Engineer: The target is a BrnT family toxin from Pseudomonadota: MDYIKKKEFEWDEDKNSKCKKLRGFQFKDITNAFLDPHRCITPDTRHDYGEERFELLAKHDEILFVVIYTFREEAIRIISARKANEREKKRYKNHAHYG

The starting nanobody, numbered sequentially along its chain, is: QVQLVESGGGLVQAGGSLRLSCAASGFTFRINVMHWYRQAPGKEREWVAAISGSGALTHYADSVKGRFTISRDNAKNTVYLQMNSLKPEDTAVYYCNVNLLPIRSGNDNYWGQGTQVTVSA

The two are predicted to dock like this:
């Protein structure tokens, strides 16, 4: 019997439902983007959110996504997600790679 | 200070197995995605595998799928790479890697010193 694993990702269900309705995918469908070895992560400083937020630019199933997230104690909280635009696709391609 | 220390490399015959370890310190291990990379002589460093903070999600390069397994033990701040059915083309220096979320300015990308894996025919 496997041990119950602690939840790694969380989100506001209203935002998830809006994403599903408006954009055709759920936050759970794109969590693998966090494993993309070529992802770009930058601080999201567009507003004073009262917490540190970050932008993930990363691929899932060959589609490039922009994911806004923050850290909670033991989870990554997904705040919003959308498909990348052409400028963001260029930024992903041009990102400095490891080593 | 961030440290990643790989161990477990060595010389092994083709078809054999090795288990690599990477001991991590100086950052919040349990929330960060960990990666393994490798670099063969005269070649560019290539990505091998990734594992999410909880260990629930894993991803592998096509060249190693079905043969390598990434895992982690968050109580020991250690990530592992179980390498089975080894081939001579797996010969490389293997590196543990983390790209920390920007606790500091910019993206913080850290590498271990590497551990040599040599697979003889």
């Amino acid at each position: 019997m496997d041990y119950i694993k602690k939840k790694e990702f969380e989100w506001d269900e209203d935002k998830n439902s809006k994403c599903k309705k408006l954009r055709g995918f759920q936050f759970k469908d794109i969590t693998n983007a966090f494993l993309d070895p070529h992802r770009c992560i930058t601080p999201d400083t567009r507003h004073d959110y009262g917490e540190e937020r970050f932008e993930l630019l990363a691929k899932h199933d060959e589609i490039l996504f922009v994911v806004i997230y923050t850290f909670r104690e033991e989870a990554i909280r997904i705040i919003s997600a959308r498909k990348a635009n052409e400028r963001e696709k260029k930024r992903y391609k041009n990102h400095a790679h490891y080593g | 200070q961030v440290q990643l220390v790989e161990s477990g490399g060595g010389l092994v015959q083709a078809g054999g197995s090795l288990r690599l370890s990477c001991a991590a310190s100086g950052f919040t291990f349990r929330i960060n995605v960990m990666h393994w990379y490798r670099q063969a002589p005269g070649k560019e460093r290539e990505w091998v595998a990734a594992i999410s903070g909880s260990g629930a999600l894993t991803h592998y390069a096509d060249s190693v799928k079905g043969r390598f397994t990434i895992s982690r033990d968050n109580a020991k701040n250690t990530v592992y790479l179980q390498m089975n059915s080894l081939k001579p083309e797996d010969t490389a220096v293997y590196y543990c890697n983390v790209n920390l979320l920007p606790i500091r300015s910019g993206n913080d990308n850290y590498w271990g010193q590497g551990t040599q894996v040599t697979v003889s025919a």

Analyst: Every structure and outcome here comes from a computed prediction, not a measurement.

Engineer: The first variant is V33Y, in the binder's CDR1, where valine rests against target L35. How does it fare?

Analyst: It comes out far behind the starting design in the prediction. No reliable binding pose emerges, probably because tyrosine is too bulky for the space valine fills.

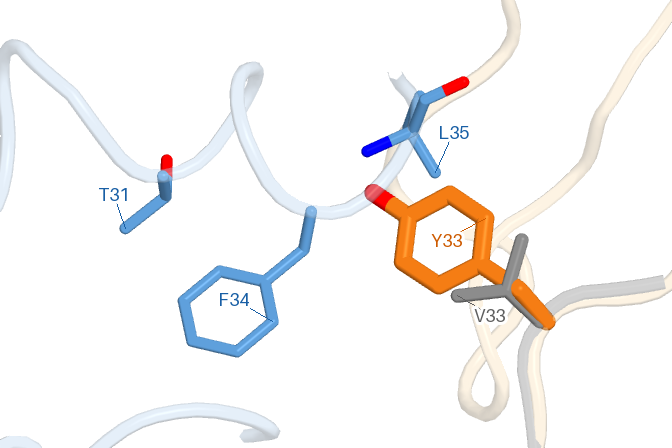
V33Y laid onto the earlier pose near target T31, F34 and L35, with the old side chain gray, the new orange and target residues blue. The close-ups each come from a single predicted structure, whose polar contacts are dashed; the text counts only contacts that most of the models share.

Engineer: What about P102Y in CDR3? The proline touches target F54.

Analyst: It outperforms the start by a wide margin in silico and becomes the incumbent. Tyrosine lies against target E52, F54 and F71 and hydrogen-bonds to E52. Binder A50 also reaches target L35, while binder L101 gains F34 and a backbone hydrogen bond to Y69. The ring likely suits this aromatic patch with an acidic edge, and losing proline may let the loop settle.

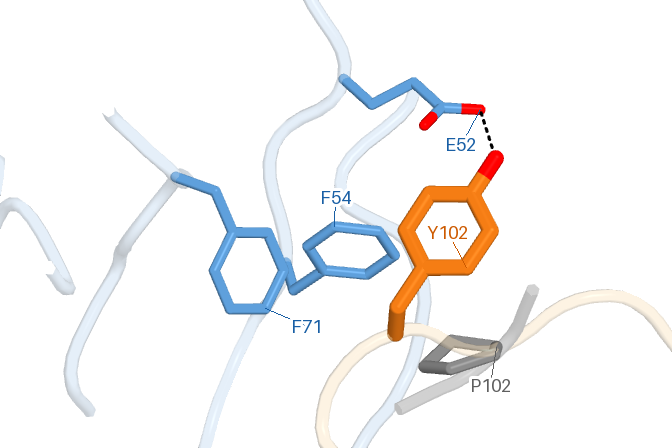
P102Y beside target E52, F54 and F71, with the old binder laid onto the new pose.

Engineer: Next is L100D, replacing a CDR3 leucine that only grazes target R39 and I41.

Analyst: That underperforms the incumbent in silico. Aspartate finds no lasting partner. Binder H35 gains a hydrogen bond to target R39, but binder N99 loses its own, and L101 leaves target F34 and I76. The leucine may support the loop's shape.

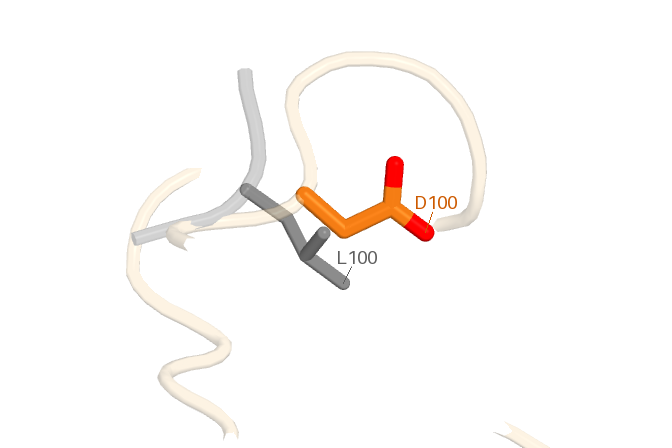
L100D, with no target residue near enough to draw.

Engineer: And Y102L, replacing the tyrosine that contacts target E52, F54 and F71?

Analyst: The prediction puts it behind. Leucine keeps both phenylalanines but loses E52, and binder L101 slips off target I76. Greasy contact alone apparently cannot match tyrosine in this background.

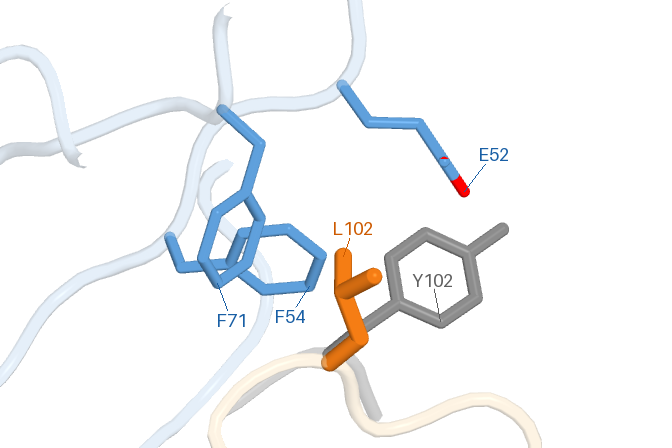
Y102L beside target E52, F54 and F71.

Engineer: In CDR2, binder S52 hydrogen-bonds to target E8. What does S52N do?

Analyst: It underperforms in silico. Asparagine keeps the bond and adds contact with E8, but binder L57 comes away from target L35. The larger side chain may nudge the loop aside.

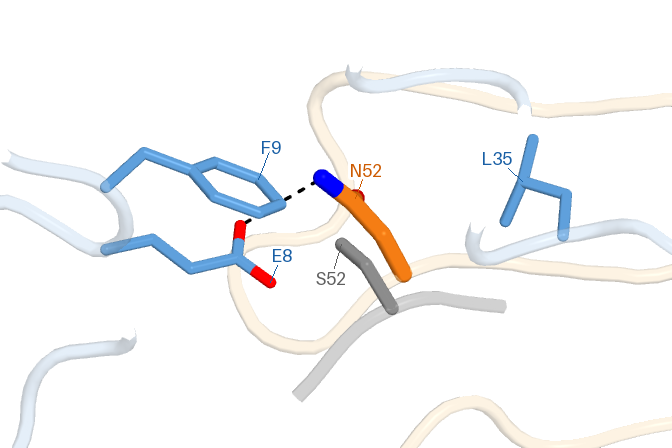
S52N near target E8, F9 and L35.

Engineer: How about S52R, replacing that same partner of target E8?

Analyst: This comes out far behind in the prediction, without a trustworthy pose. Arginine could in principle pair with glutamate, but both replacements suggest there is little room here.

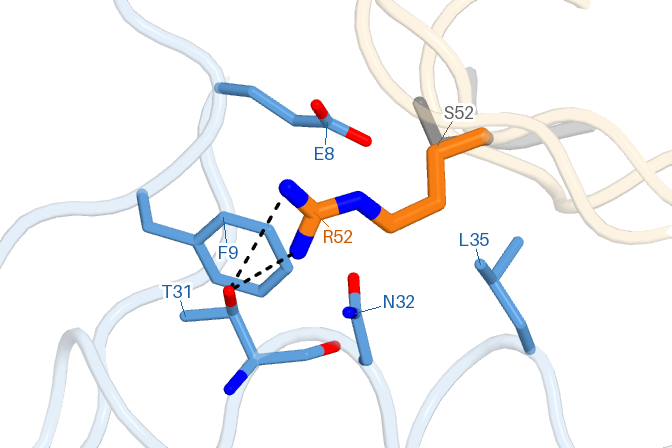
S52R amid target E8, F9, T31, N32 and L35.

Engineer: Now N99D with I103R, both in CDR3. N99 makes a backbone hydrogen bond to target R39, and I103 touches target I41 and T42.

Analyst: The pair comes out ahead in the prediction, so both join P102Y in the incumbent. D99 keeps the bond, and R103 lies along target I41, P43 and F54. Arginine's long stem may cover that surface well, and aspartate may complement R39's charge, but neither can take sole credit.

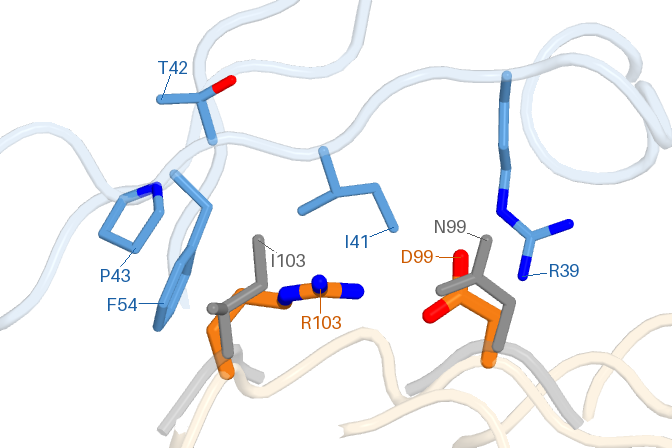
N99D and I103R with target R39, I41, T42, P43 and F54.

Engineer: What happens with G53S plus D99N? Binder G53 makes a backbone hydrogen bond to target E8, and D99 makes one to R39.

Analyst: The variant underperforms badly in silico, and its placement on the target is uncertain. Earlier designs tolerate N99, so I suspect the CDR2 turn needs glycine, though G53S is not tested alone.

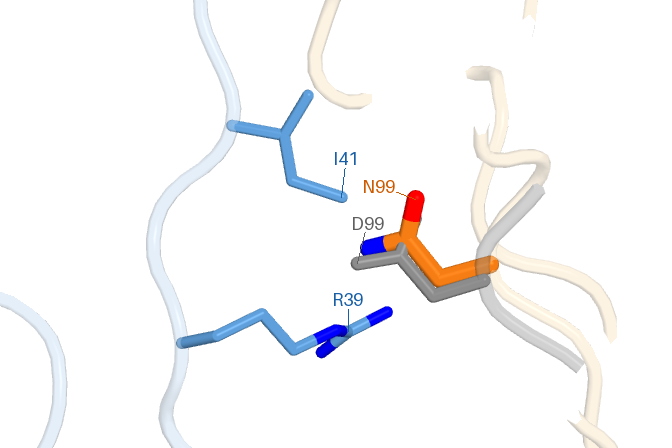
The D99N replacement near target R39 and I41.

Engineer: Take A56G in CDR2 with L100I. The old residues just brush target E8 and I41, respectively.

Analyst: Together they land far behind in the prediction. Neither new residue holds a steady contact. Binder R104 gains a salt bridge to target E52 while Y102 loses its hold there, and binder L101 trades target I76 for I41. CDR3 seems to shift, though either replacement could be responsible.

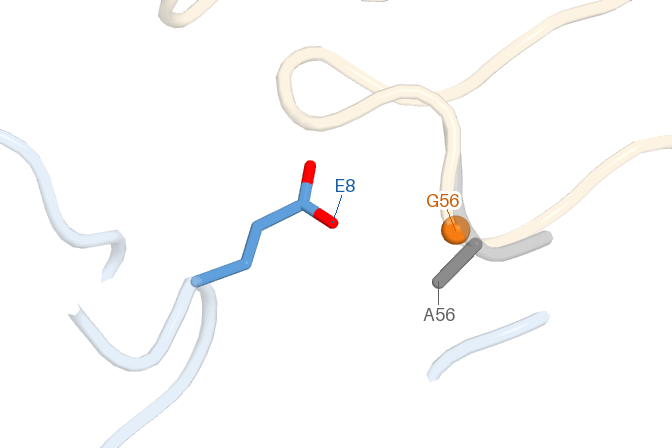
The A56G replacement near target E8.

Engineer: What of L101W with Y102W? Binder L101 nestles among target F34, Y69, F71 and I76, with a backbone bond to Y69, while Y102 contacts E52, F54 and F71.

Analyst: This underperforms heavily in silico. W101 touches only I41, and W102 only F54. Binder R30 also loses target E74, and R103 loses I41 and P43. Two tryptophans together probably exceed the available space.

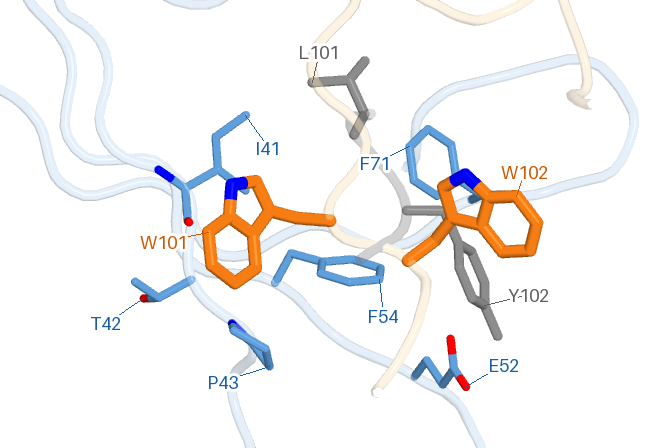
L101W and Y102W near target I41, T42, P43, E52, F54 and F71, with the old binder laid onto the new pose.

Engineer: And A56D alone, where the alanine scarcely meets target E8?

Analyst: It comes out about level in the prediction, and the incumbent stays. Aspartate puts a negative charge near E8 at no evident cost, perhaps because water screens this peripheral position.

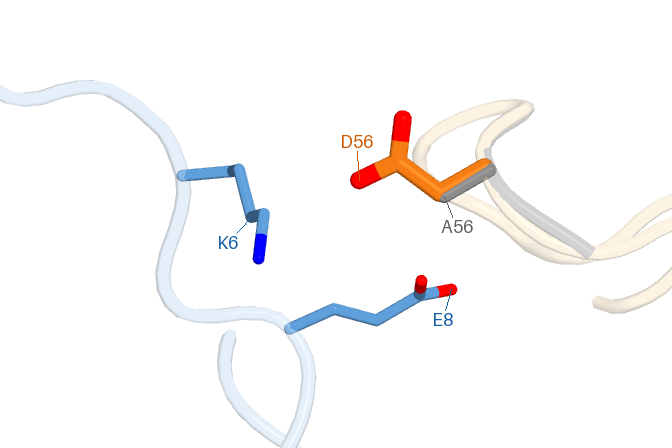
A56D near target K6 and E8.

Engineer: Consider S54A with Y102R. Binder S54 touches target E8 and bonds to it through both backbone and side chain; Y102 contacts target E52, F54 and F71.

Analyst: The result is roughly a tie in silico, so neither is kept. A54 retains the backbone bond and the contact, while R102 forms a salt bridge with E52 and still covers both phenylalanines. The serine hydroxyl looks dispensable and arginine a fair substitute, unless their effects cancel.

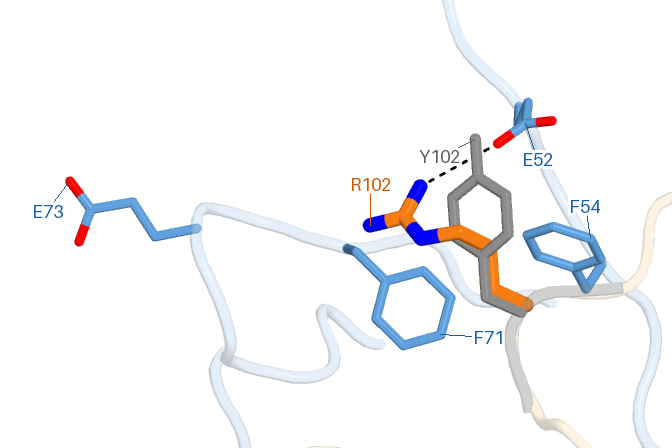
The Y102R replacement with target E52, F54, F71 and E73.

Engineer: How do Y102I and R103P fare? The tyrosine spans target E52, F54 and F71, and the arginine spans I41, P43 and F54.

Analyst: They come out behind in the prediction. Proline keeps arginine's partners, but isoleucine loses E52, and binder L101 loses target I76. The resemblance to Y102L points toward position 102, without clearing the proline.

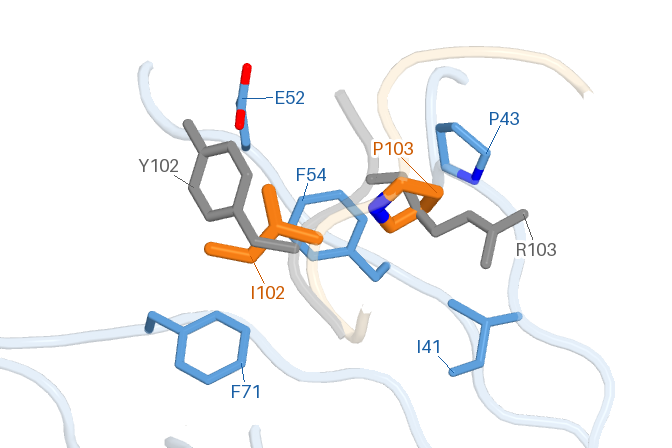
Y102I and R103P beside target I41, P43, E52, F54 and F71.

Engineer: What about D99S, at the residue with a backbone bond to target R39?

Analyst: It trails far behind in the prediction. That bond survives, yet binder Y102 loses target E52 and R103 loses P43. The side chain at 99 may help organize CDR3, though the contacts do not show how.

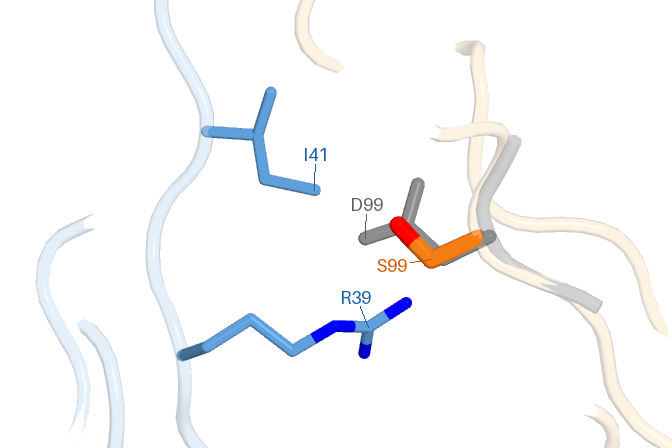
D99S near target R39 and I41.

Engineer: Back in CDR1, binder H35 hydrogen-bonds to target R39 in the incumbent. What does H35Y do?

Analyst: It outperforms the incumbent in silico and takes its place. Tyrosine still bonds to R39, adds hydrogen bonds to the backbone of target L35 and D36, and presses against L35, P37 and R39. Binder L101 now touches R39 too. The longer side chain likely brings its hydroxyl within reach of backbone groups that histidine misses.

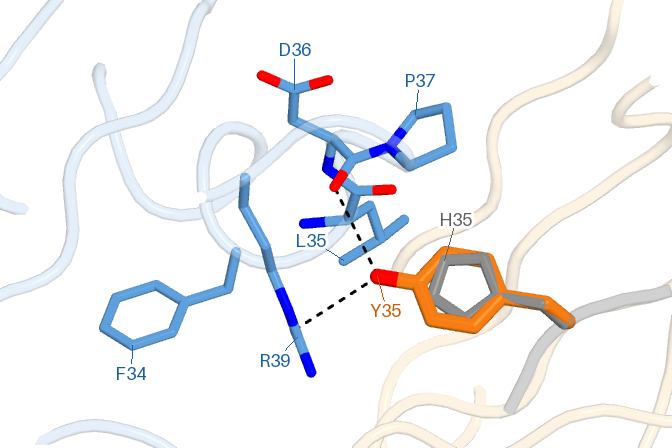
H35Y with target F34, L35, D36, P37 and R39.

Engineer: Then D99N with Y102S, replacing the backbone partner of target R39 and the tyrosine against E52, F54 and F71?

Analyst: It finishes about even in the prediction, and neither replacement is adopted. N99 keeps its bond, S102 touches both phenylalanines but not E52, and binder L101 loses target R39. The contacts do not explain the tie, but E52 appears dispensable here, possibly because binder Y35 adds support.

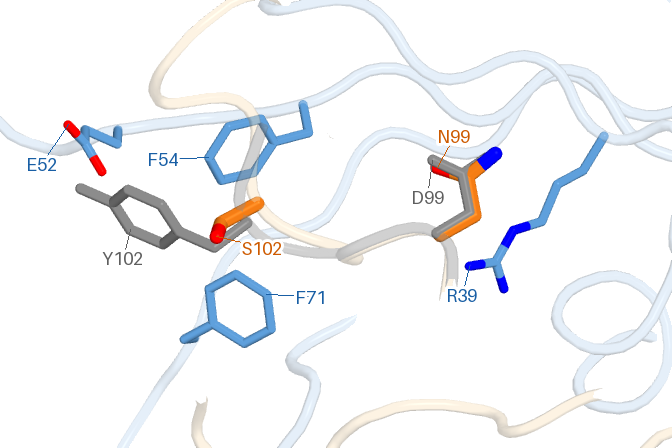
D99N and Y102S with target R39, E52, F54 and F71.

Engineer: Which design is best overall?

Analyst: The one carrying H35Y, N99D, P102Y and I103R, which comes out far ahead of the start with a confidently predicted interface: QVQLVESGGGLVQAGGSLRLSCAASGFTFRINVMYWYRQAPGKEREWVAAISGSGALTHYADSVKGRFTISRDNAKNTVYLQMNSLKPEDTAVYYCNVDLLYRRSGNDNYWGQGTQVTVSA

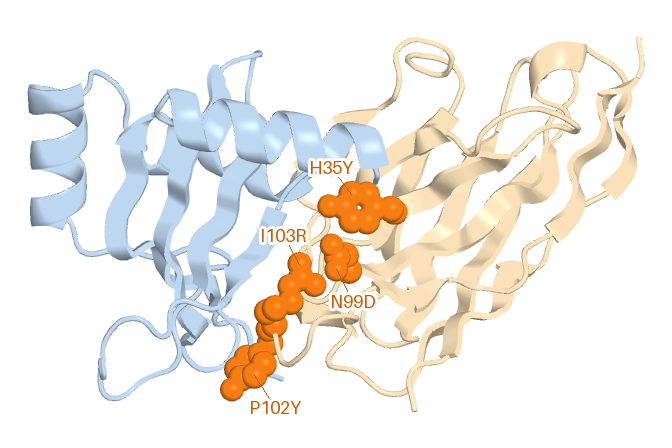
The whole final complex, with the target pale blue, the binder pale orange and side chains that differ from the start as orange spheres.

Engineer: What does this target want from a binder?

Analyst: The predictions favor a CDR3 fitted to its hydrophobic face, with binder L101 among target F34, Y69, F71 and I76, and Y102 across F54 and F71, reaching E52. Arginine or serine at 102 holds level in paired replacements. Binder R103 covers target I41, P43 and F54, with aspartate or asparagine at 99 beside R39 and leucine retained at 100.

Around target L35 through R39, they favor tyrosine at binder 35 and compact valine at 33, alongside the contacts from W47, A50, L57 and H59. Target E8 is best met by the small CDR2 residues S52, G53 and S54, while binder R30 pairs with target E74.

They disfavor added bulk at binder 33 and 52, serine at 99, aspartate at 100, leucine at 102 and paired tryptophans at 101 and 102. Variants changing G53 or carrying isoleucine at 100 or 102 also fall behind, though always alongside another replacement.